A binder for this site has to solve two chemical problems at once. It must cover a stretch of greasy side chains, and it must also meet exposed backbone and positively charged groups, which are costly to strip of water unless they receive polar partners in return. The target is a bacterial NimA-like nitroimidazole reductase, an FMN-containing flavoprotein of the pyridoxamine 5'-phosphate oxidase superfamily.

Target sequence: MTGYHMRRKDREISDPAELRRILREGKYAVIAMCRGNEPYVVTLSYGYDQSEHACYFHAALQGQKIEFIRENPQVCATVIEDGGYLADQCAHRYATVVLRGEMTLLQDRAEKEHGLNVILNQLERNPAPIKARTVKDPAAYDRVAVLRLAIRDCSGKRGS

Starting minibinder, 68 residues: GRVTPEQLREIDELIDQAEKALAASKDDDEQFYLLGMLFSLEDAKANPGDIPAEEARAMIDRYKEALQ

All structures and binding effects described here are computed, not measured.

The binder starts out using its second helix and the loop that follows. Its Phe32, Leu35 and Phe39 face largely nonpolar surface, while its Asp43 and Asp50 both pair with the target's Lys65. Each variant is built on, and compared with, the best design so far, called the template.

## Variant 1: Gln31Arg

Predicted affinity following Gln31Arg decreases relative to the template. The binder's Gln31, in the second helix, has no stable partner on the target, and with arginine there the complex cannot be modelled reliably. No lost contact explains the drop.

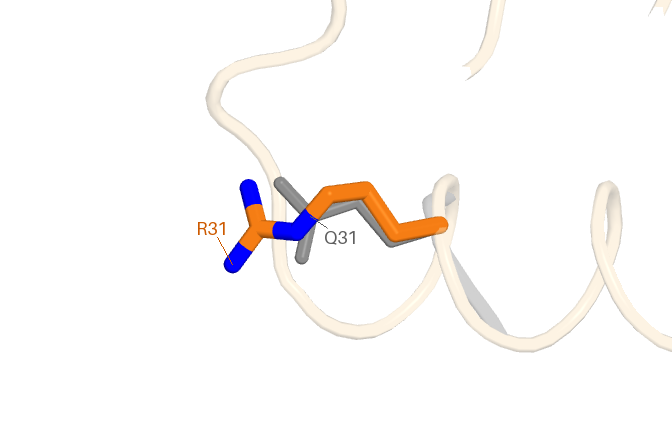
Gln31Arg overlaid on the template's pose, with the old side chain gray and the new one orange; target residues, blue in these close-ups, are too distant to appear. Here and below, any dashes link polar atoms that lie close in one sampled model; the text follows the consensus of the predictions, so the two can differ.

## Variant 2: Glu42Asp, Asn47Leu, Glu55Asp

The Glu42Asp, Asn47Leu, Glu55Asp form is predicted to grip the target far less tightly, and its position is uncertain. Neither glutamate does much in the template, but the loop residue Asn47 rests on the target's Val42 and hydrogen-bonds to the backbone of its Thr43. A leucine side chain cannot make that bond, a plausible cost, though the three mutations are not separated.

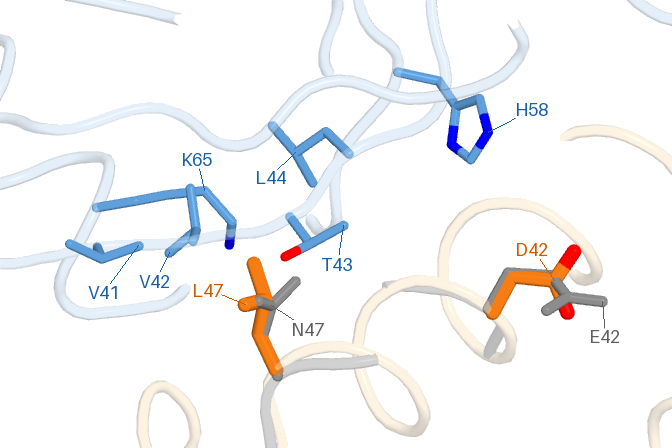
Asn47Leu and Glu42Asp overlaid on the template's pose, near the target's Val42, Thr43 and His58.

## Variant 3: Gln31Arg, Phe32Ile, Ala46Met

If Gln31Arg, Phe32Ile and Ala46Met are tested together, they should come out far ahead of the template. Arg31 now hydrogen-bonds to the backbone of the target's Ala128 and Pro129. Ile32 keeps the phenylalanine's contacts with the target's Ile130, Val135, Ala140 and Tyr141, giving up Leu116 and Val144. At the helix's far end, Met46 lies against the target's Tyr28 and Thr43, where alanine only grazed the latter.

Since Gln31Arg alone is unfavorable, the gain presumably needs one or both companions; perhaps the smaller residue at 32 lets the helix settle differently. All three enter the template.

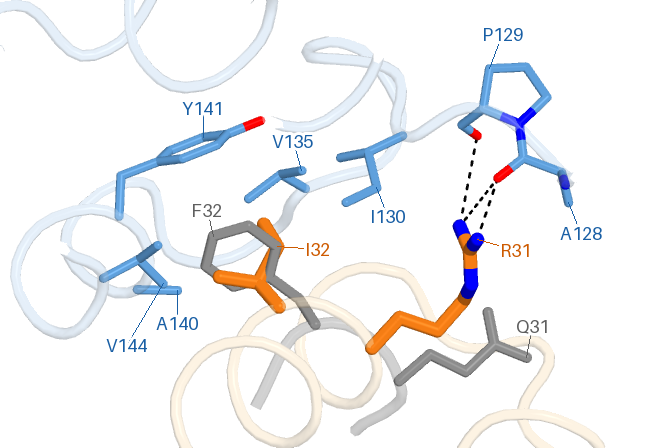
Phe32Ile and Gln31Arg beside the target's Ala128, Pro129, Ile130, Val135 and Tyr141.

## Variant 4: Asp43Trp, Ile51Gln

Put simply, Asp43Trp with Ile51Gln is expected to make the binder stick much less tightly. The binder's Asp43, in the second helix, forms a salt bridge with the target's Lys65 and a hydrogen bond to the Ala60 backbone. Tryptophan touches Ala60 but loses both polar links, and the binder's Ser40 and Gly49 also lose contacts. Loop position 51 is marginal with either side chain, so the bulky ring is the likelier cause.

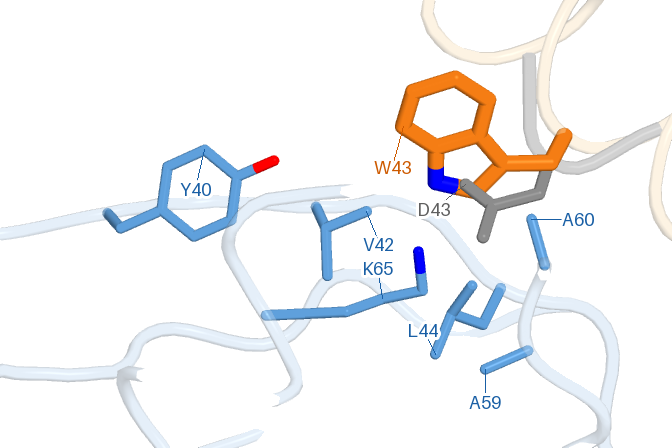
Asp43Trp among the target's Leu44, Ala59, Ala60 and Lys65.

## Variant 5: Asp43Ser

With Asp43Ser, the binder is predicted to underperform the template. Serine is small and polar, yet it merely brushes the target's Ala59, Ala60 and Lys65, making neither the salt bridge nor the backbone bond. Avoiding bulk is apparently not enough: the position seems to need the carboxylate's charge and reach.

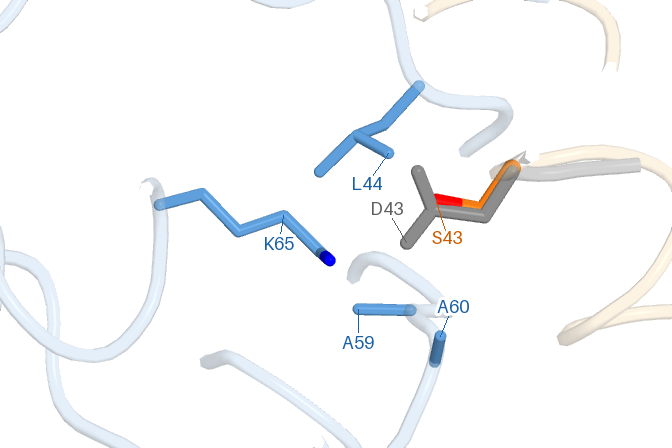
Asp43Ser near the target's Leu44, Ala59, Ala60 and Lys65.

## Variant 6: Arg62Glu

The Arg62Glu binder is predicted to bind more strongly than the template. Arg62, on the binder's third helix, has no lasting contact, whereas glutamate forms a salt bridge with the target's Arg143. Reversing the charge probably turns an unhelpful neighbor into an attractive one. Glu62 is carried forward.

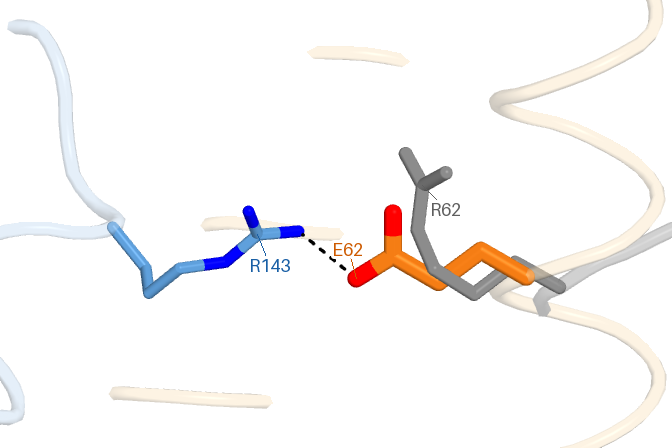
Arg62Glu and the target's Arg143.

## Variant 7: Gly36Met

After Gly36Met, computed affinity falls below the template's. The binder's Gly36, midway along the second helix, sits just within reach of the target's Arg143 and Val144. Methionine gains contact with Val144, but the binder's Asp43 no longer rests against the target's Ala60. The added side chain may wedge the helix outward, so that a local gain costs fit elsewhere.

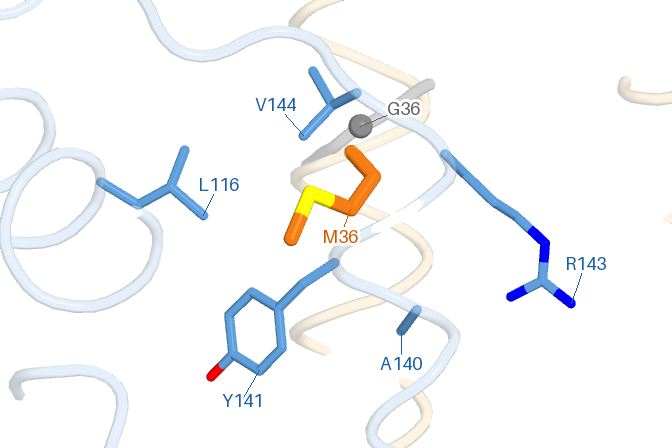
Gly36Met near the target's Tyr141, Arg143 and Val144.

## Variant 8: Asp50Gln

The Asp50Gln form is modelled as holding the target much less tightly. In the binder's loop, Asp50 hydrogen-bonds to the target's Tyr40 and to the backbone of Gln64 and Lys65, and also pairs with the Lys65 charge. Glutamine keeps only a hydrogen bond to Lys65, and the binder's Leu35, Phe39 and Asp43 each lose contact as well. A longer, neutral amide seems unable to replace a short carboxylate nested among hydrogen-bond donors.

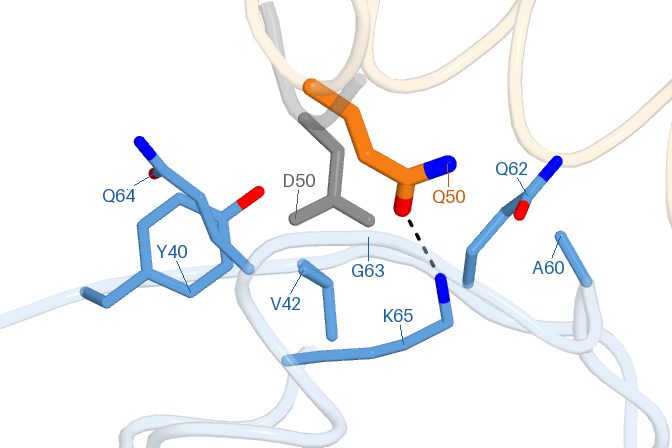
Asp50Gln with the target's Tyr40, Gly63, Gln64 and Lys65.

## Variant 9: Ile32Val, Asp43Leu, Ile51Leu

If tested, Ile32Val, Asp43Leu and Ile51Leu should together fall far behind the template. No dependable arrangement of the complex emerges, so the new contacts are unknown. Valine trims a nonpolar anchor, and Ile51 had touched only the target's Gln62. Leucine at 43 resembles aspartate in shape but cannot pair with the target's Lys65, making it a reasonable, unproven suspect.

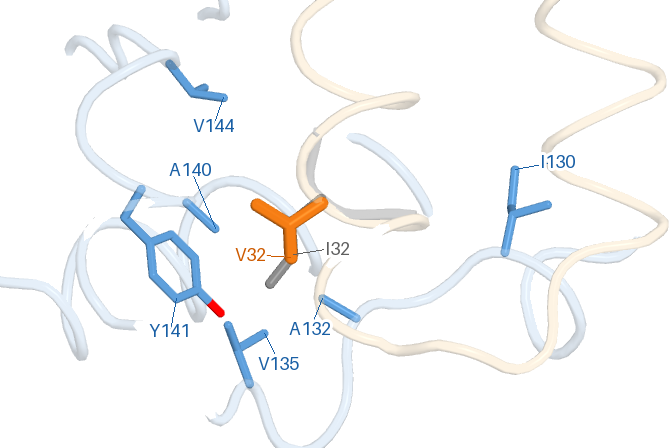
Ile32Val near the target's Ile130, Val135, Ala140 and Tyr141.

## Variant 10: Leu35Phe, Gly49His

Leu35Phe with Gly49His makes the binder stick more tightly in the prediction. Phe35 retains leucine's contacts with the target's Leu116 and Leu120 and extends to Ile130. In the loop, His49 preserves glycine's backbone bond to the target's Gln64, while adding contact with Tyr40 and a hydrogen bond to the Val41 backbone. Both add contacts without surrendering old ones, and either could account for the gain. Both join the template.

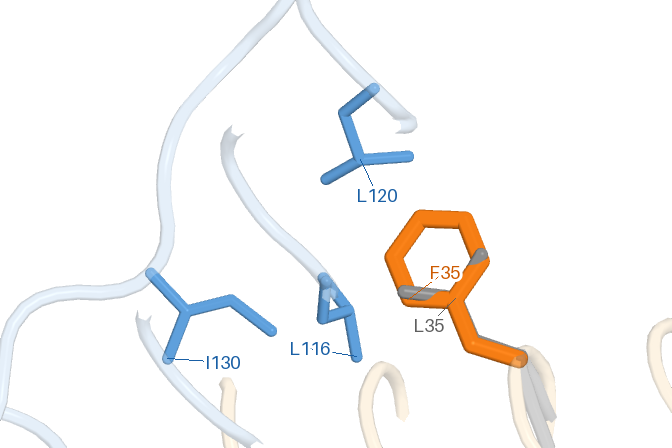
Leu35Phe against the target's Leu116, Leu120 and Ile130.

## Variant 11: Phe35Met, Asp50Gly

With Phe35Met and Asp50Gly, the modelled binder greatly underperforms the template. Methionine reaches the same target residues as Phe35. Glycine, however, abandons the whole Asp50 network and only skims the target's Tyr40 and Gly63. Together with Asp50Gln, this points to the missing aspartate as the main cost.

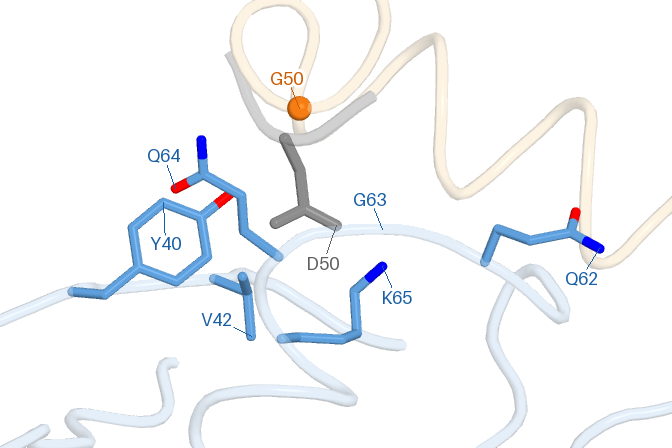
Asp50Gly beside the target's Tyr40, Gly63, Gln64 and Lys65.

## Variant 12: Ile32Met, Asp43Ile, Glu62Tyr

A binder carrying Ile32Met, Asp43Ile and Glu62Tyr is expected to bind far more weakly than the template, and it cannot be placed with confidence. The mutations remove the charges that pair with the target's Lys65 and Arg143 and put a flexible chain in place of the branched Ile32. Their shares of the loss cannot be assigned.

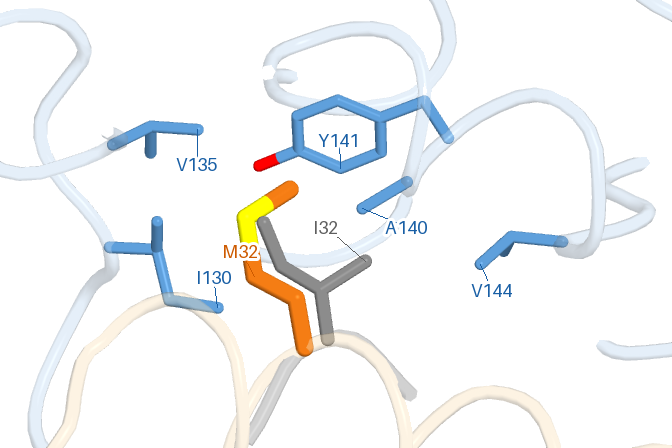
Ile32Met overlaid on the template's pose, near the target's Ile130, Val135, Ala140 and Tyr141.

## Variant 13: Phe39Tyr, Asp50Gln

Predicted affinity following Phe39Tyr and Asp50Gln drops sharply, leaving the binding geometry unresolved. The binder's Phe39 normally nestles among the target's His58, Leu116, Ile119 and Val144, where an added hydroxyl might be awkward to bury. But Asp50Gln is very damaging alone, so this says little about tyrosine.

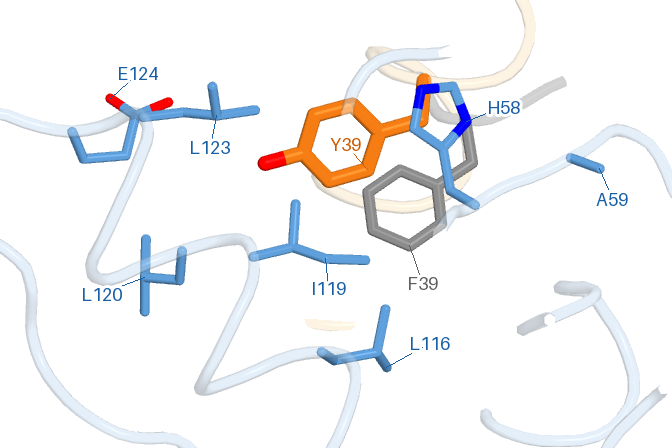
Phe39Tyr near the target's His58, Leu116, Ile119 and Leu120.

## Variant 14: Glu42Asp

The Glu42Asp form is predicted to grip the target about as tightly as the template, which stays unchanged. Both acids lean on the target's His58 from the second helix, so length seems to matter little. This also hints that Glu42Asp is not the main trouble in variant 2, although the template differs.

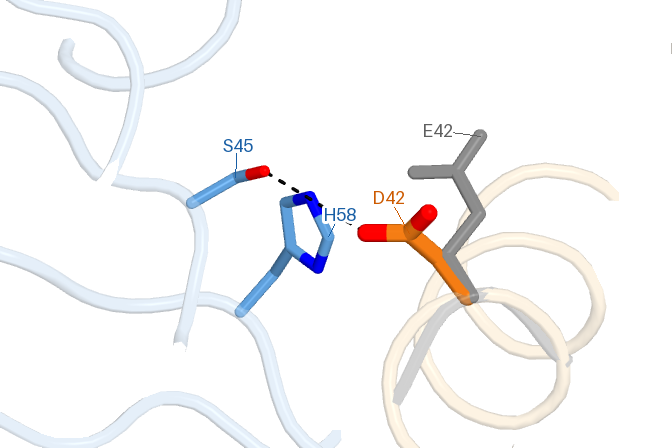
Glu42Asp beside the target's Ser45 and His58.

## Variant 15: Asp28Tyr, Phe39Ile, Asp43Leu

Tested together, Asp28Tyr, Phe39Ile and Asp43Leu should finish far behind the template. The complex is too uncertain to read new contacts from. The changes span the second helix, replacing the aspartate that hydrogen-bonds to the target's Thr134, the ring beside its His58, and the carboxylate paired with its Lys65. Any of them could contribute.

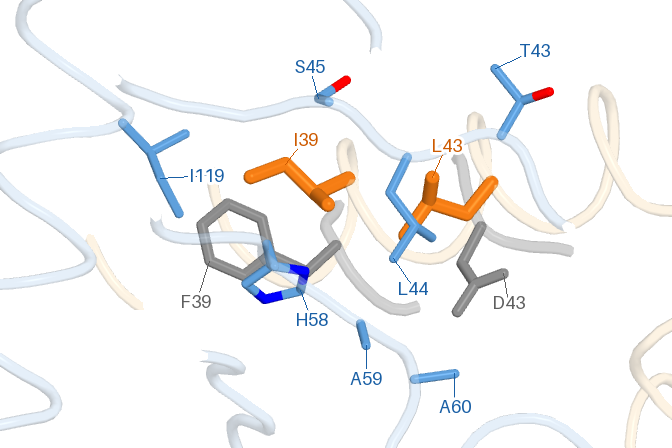
Phe39Ile and Asp43Leu near the target's Leu44, His58, Ala60 and Ile119.

## Variant 16: Phe39Tyr, Asp50Asn

In short, Phe39Tyr with Asp50Asn is predicted to make the binder stick far less tightly, again without a trustworthy placement. Asparagine matches aspartate's size but lacks the charge to pair with the target's Lys65. That fits a need for a carboxylate at 50, though the accompanying tyrosine prevents a clean conclusion.

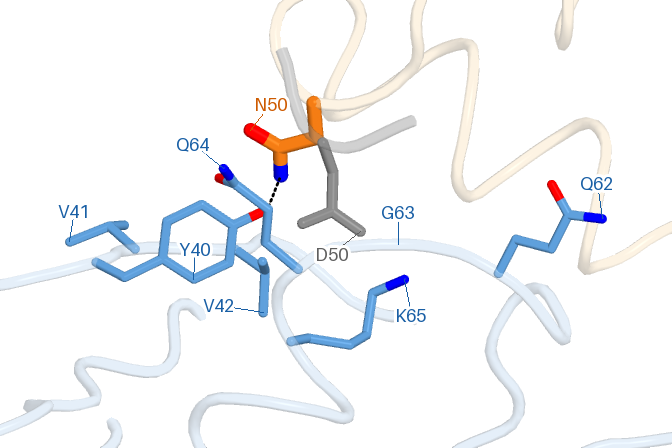
Asp50Asn among the target's Tyr40, Gly63, Gln64 and Lys65.

## Variant 17: Ile32Gln

With Ile32Gln, the binder is expected to perform far below the template. Glutamine still touches the target's Val135 and Ala140 but loses Ile130 and Tyr141. Nearby, the binder's Asp28 lets go of the target's Ile130 and Thr134, and its Arg31 ends up near the target's like-charged Arg133. A polar amide in this greasy patch seems to unsettle the start of the helix.

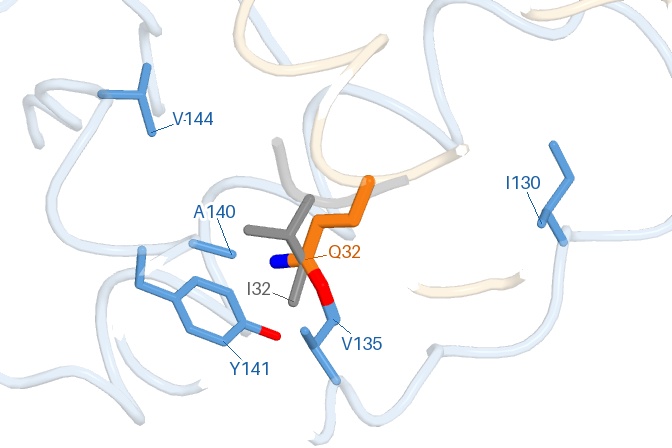
Ile32Gln near the target's Ile130, Val135, Ala140 and Tyr141.

## Variant 18: Asp29Glu, Tyr33Asp, Phe39Gln

The Asp29Glu, Tyr33Asp, Phe39Gln binder is computed to bind much more weakly than the template. Glu29 loses aspartate's hydrogen bonds to the backbone of the target's Lys136 and Asp137. Asp33 gives up tyrosine's contact with the target's Arg143 and forms no salt bridge in exchange. Gln39 keeps the target's His58 but leaves Leu116, Ile119 and Val144. Polar and nonpolar contacts disappear together, so no single mutation can be blamed.

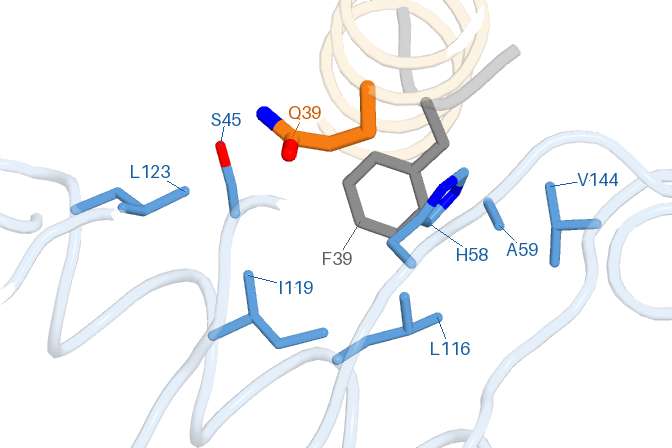
Phe39Gln near the target's His58, Leu116, Ile119 and Val144.

## Variant 19: Asp27Glu, Ile32Val, Ser40Asp

Following Asp27Glu, Ile32Val and Ser40Asp, predicted affinity decreases. Glu27, in the loop before the second helix, loses aspartate's salt bridge to the target's Lys136, and Val32 no longer reaches the target's Val135. Asp40 keeps serine's contact with the target's Ala60 and adds a bond to the Leu61 backbone. The binder's Tyr63 also gains a bond to the target's Arg143, but these additions apparently fail to offset the losses.

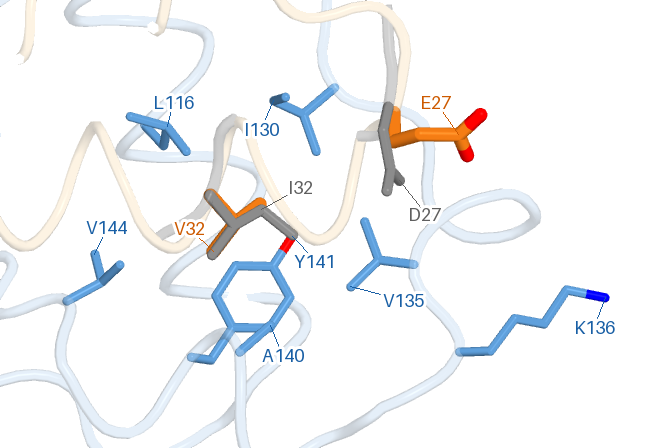
Ile32Val and Asp27Glu with the target's Ile130, Val135, Lys136 and Tyr141.

## What the predictions favor

The best design is variant 10, which combines Gln31Arg, Phe32Ile, Leu35Phe, Ala46Met, Gly49His and Arg62Glu. It is predicted to bind far better than the starting design, with a confidently modelled interface.

Final sequence: GRVTPEQLREIDELIDQAEKALAASKDDDERIYLFGMLFSLEDAKMNPHDIPAEEARAMIDEYKEALQ

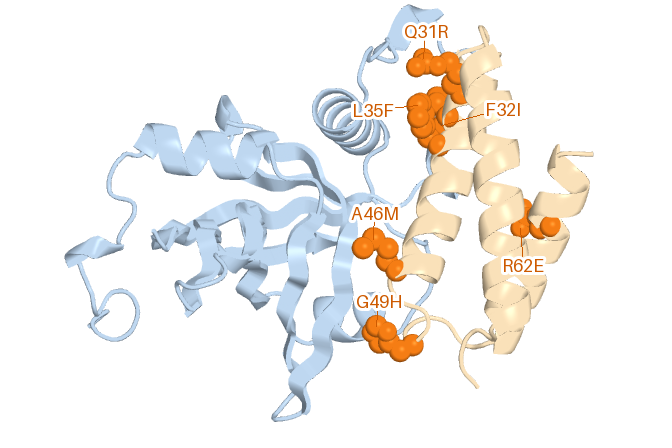
The whole final complex, with the target pale blue, the binder pale orange, and side chains that differ from the start shown as orange spheres.

The predictions favor a nonpolar helix face held between polar anchors. The clearest anchors are the binder's Asp43 and Asp50, short carboxylates that share the target's Lys65 and hydrogen-bond to nearby backbone. Every variant replacing either fares worse, and single mutations support both. An acid at binder position 62, opposite the target's Arg143, is the one improvement isolated on its own.

Along the helix, the models favor a nonpolar residue such as isoleucine at 32, a large hydrophobic side chain at 35 and phenylalanine at 39, though 39 is never changed alone. Together these cover the target's Leu116, Ile119, Leu120, Ile130, Val135 and Tyr141. The binder's Arg31, Met46 and His49 extend the interface but have support only in combination. Its aspartates at 27 to 29 and Asn47 make polar contacts that seem worth keeping, while position 42 accepts either acid.

The predictions argue against neutral replacements at binder positions 43 and 50, a polar residue at 32, and bulk in place of Gly36. They also warn against judging a mutation by the contacts it adds without checking what the rest of the binder loses.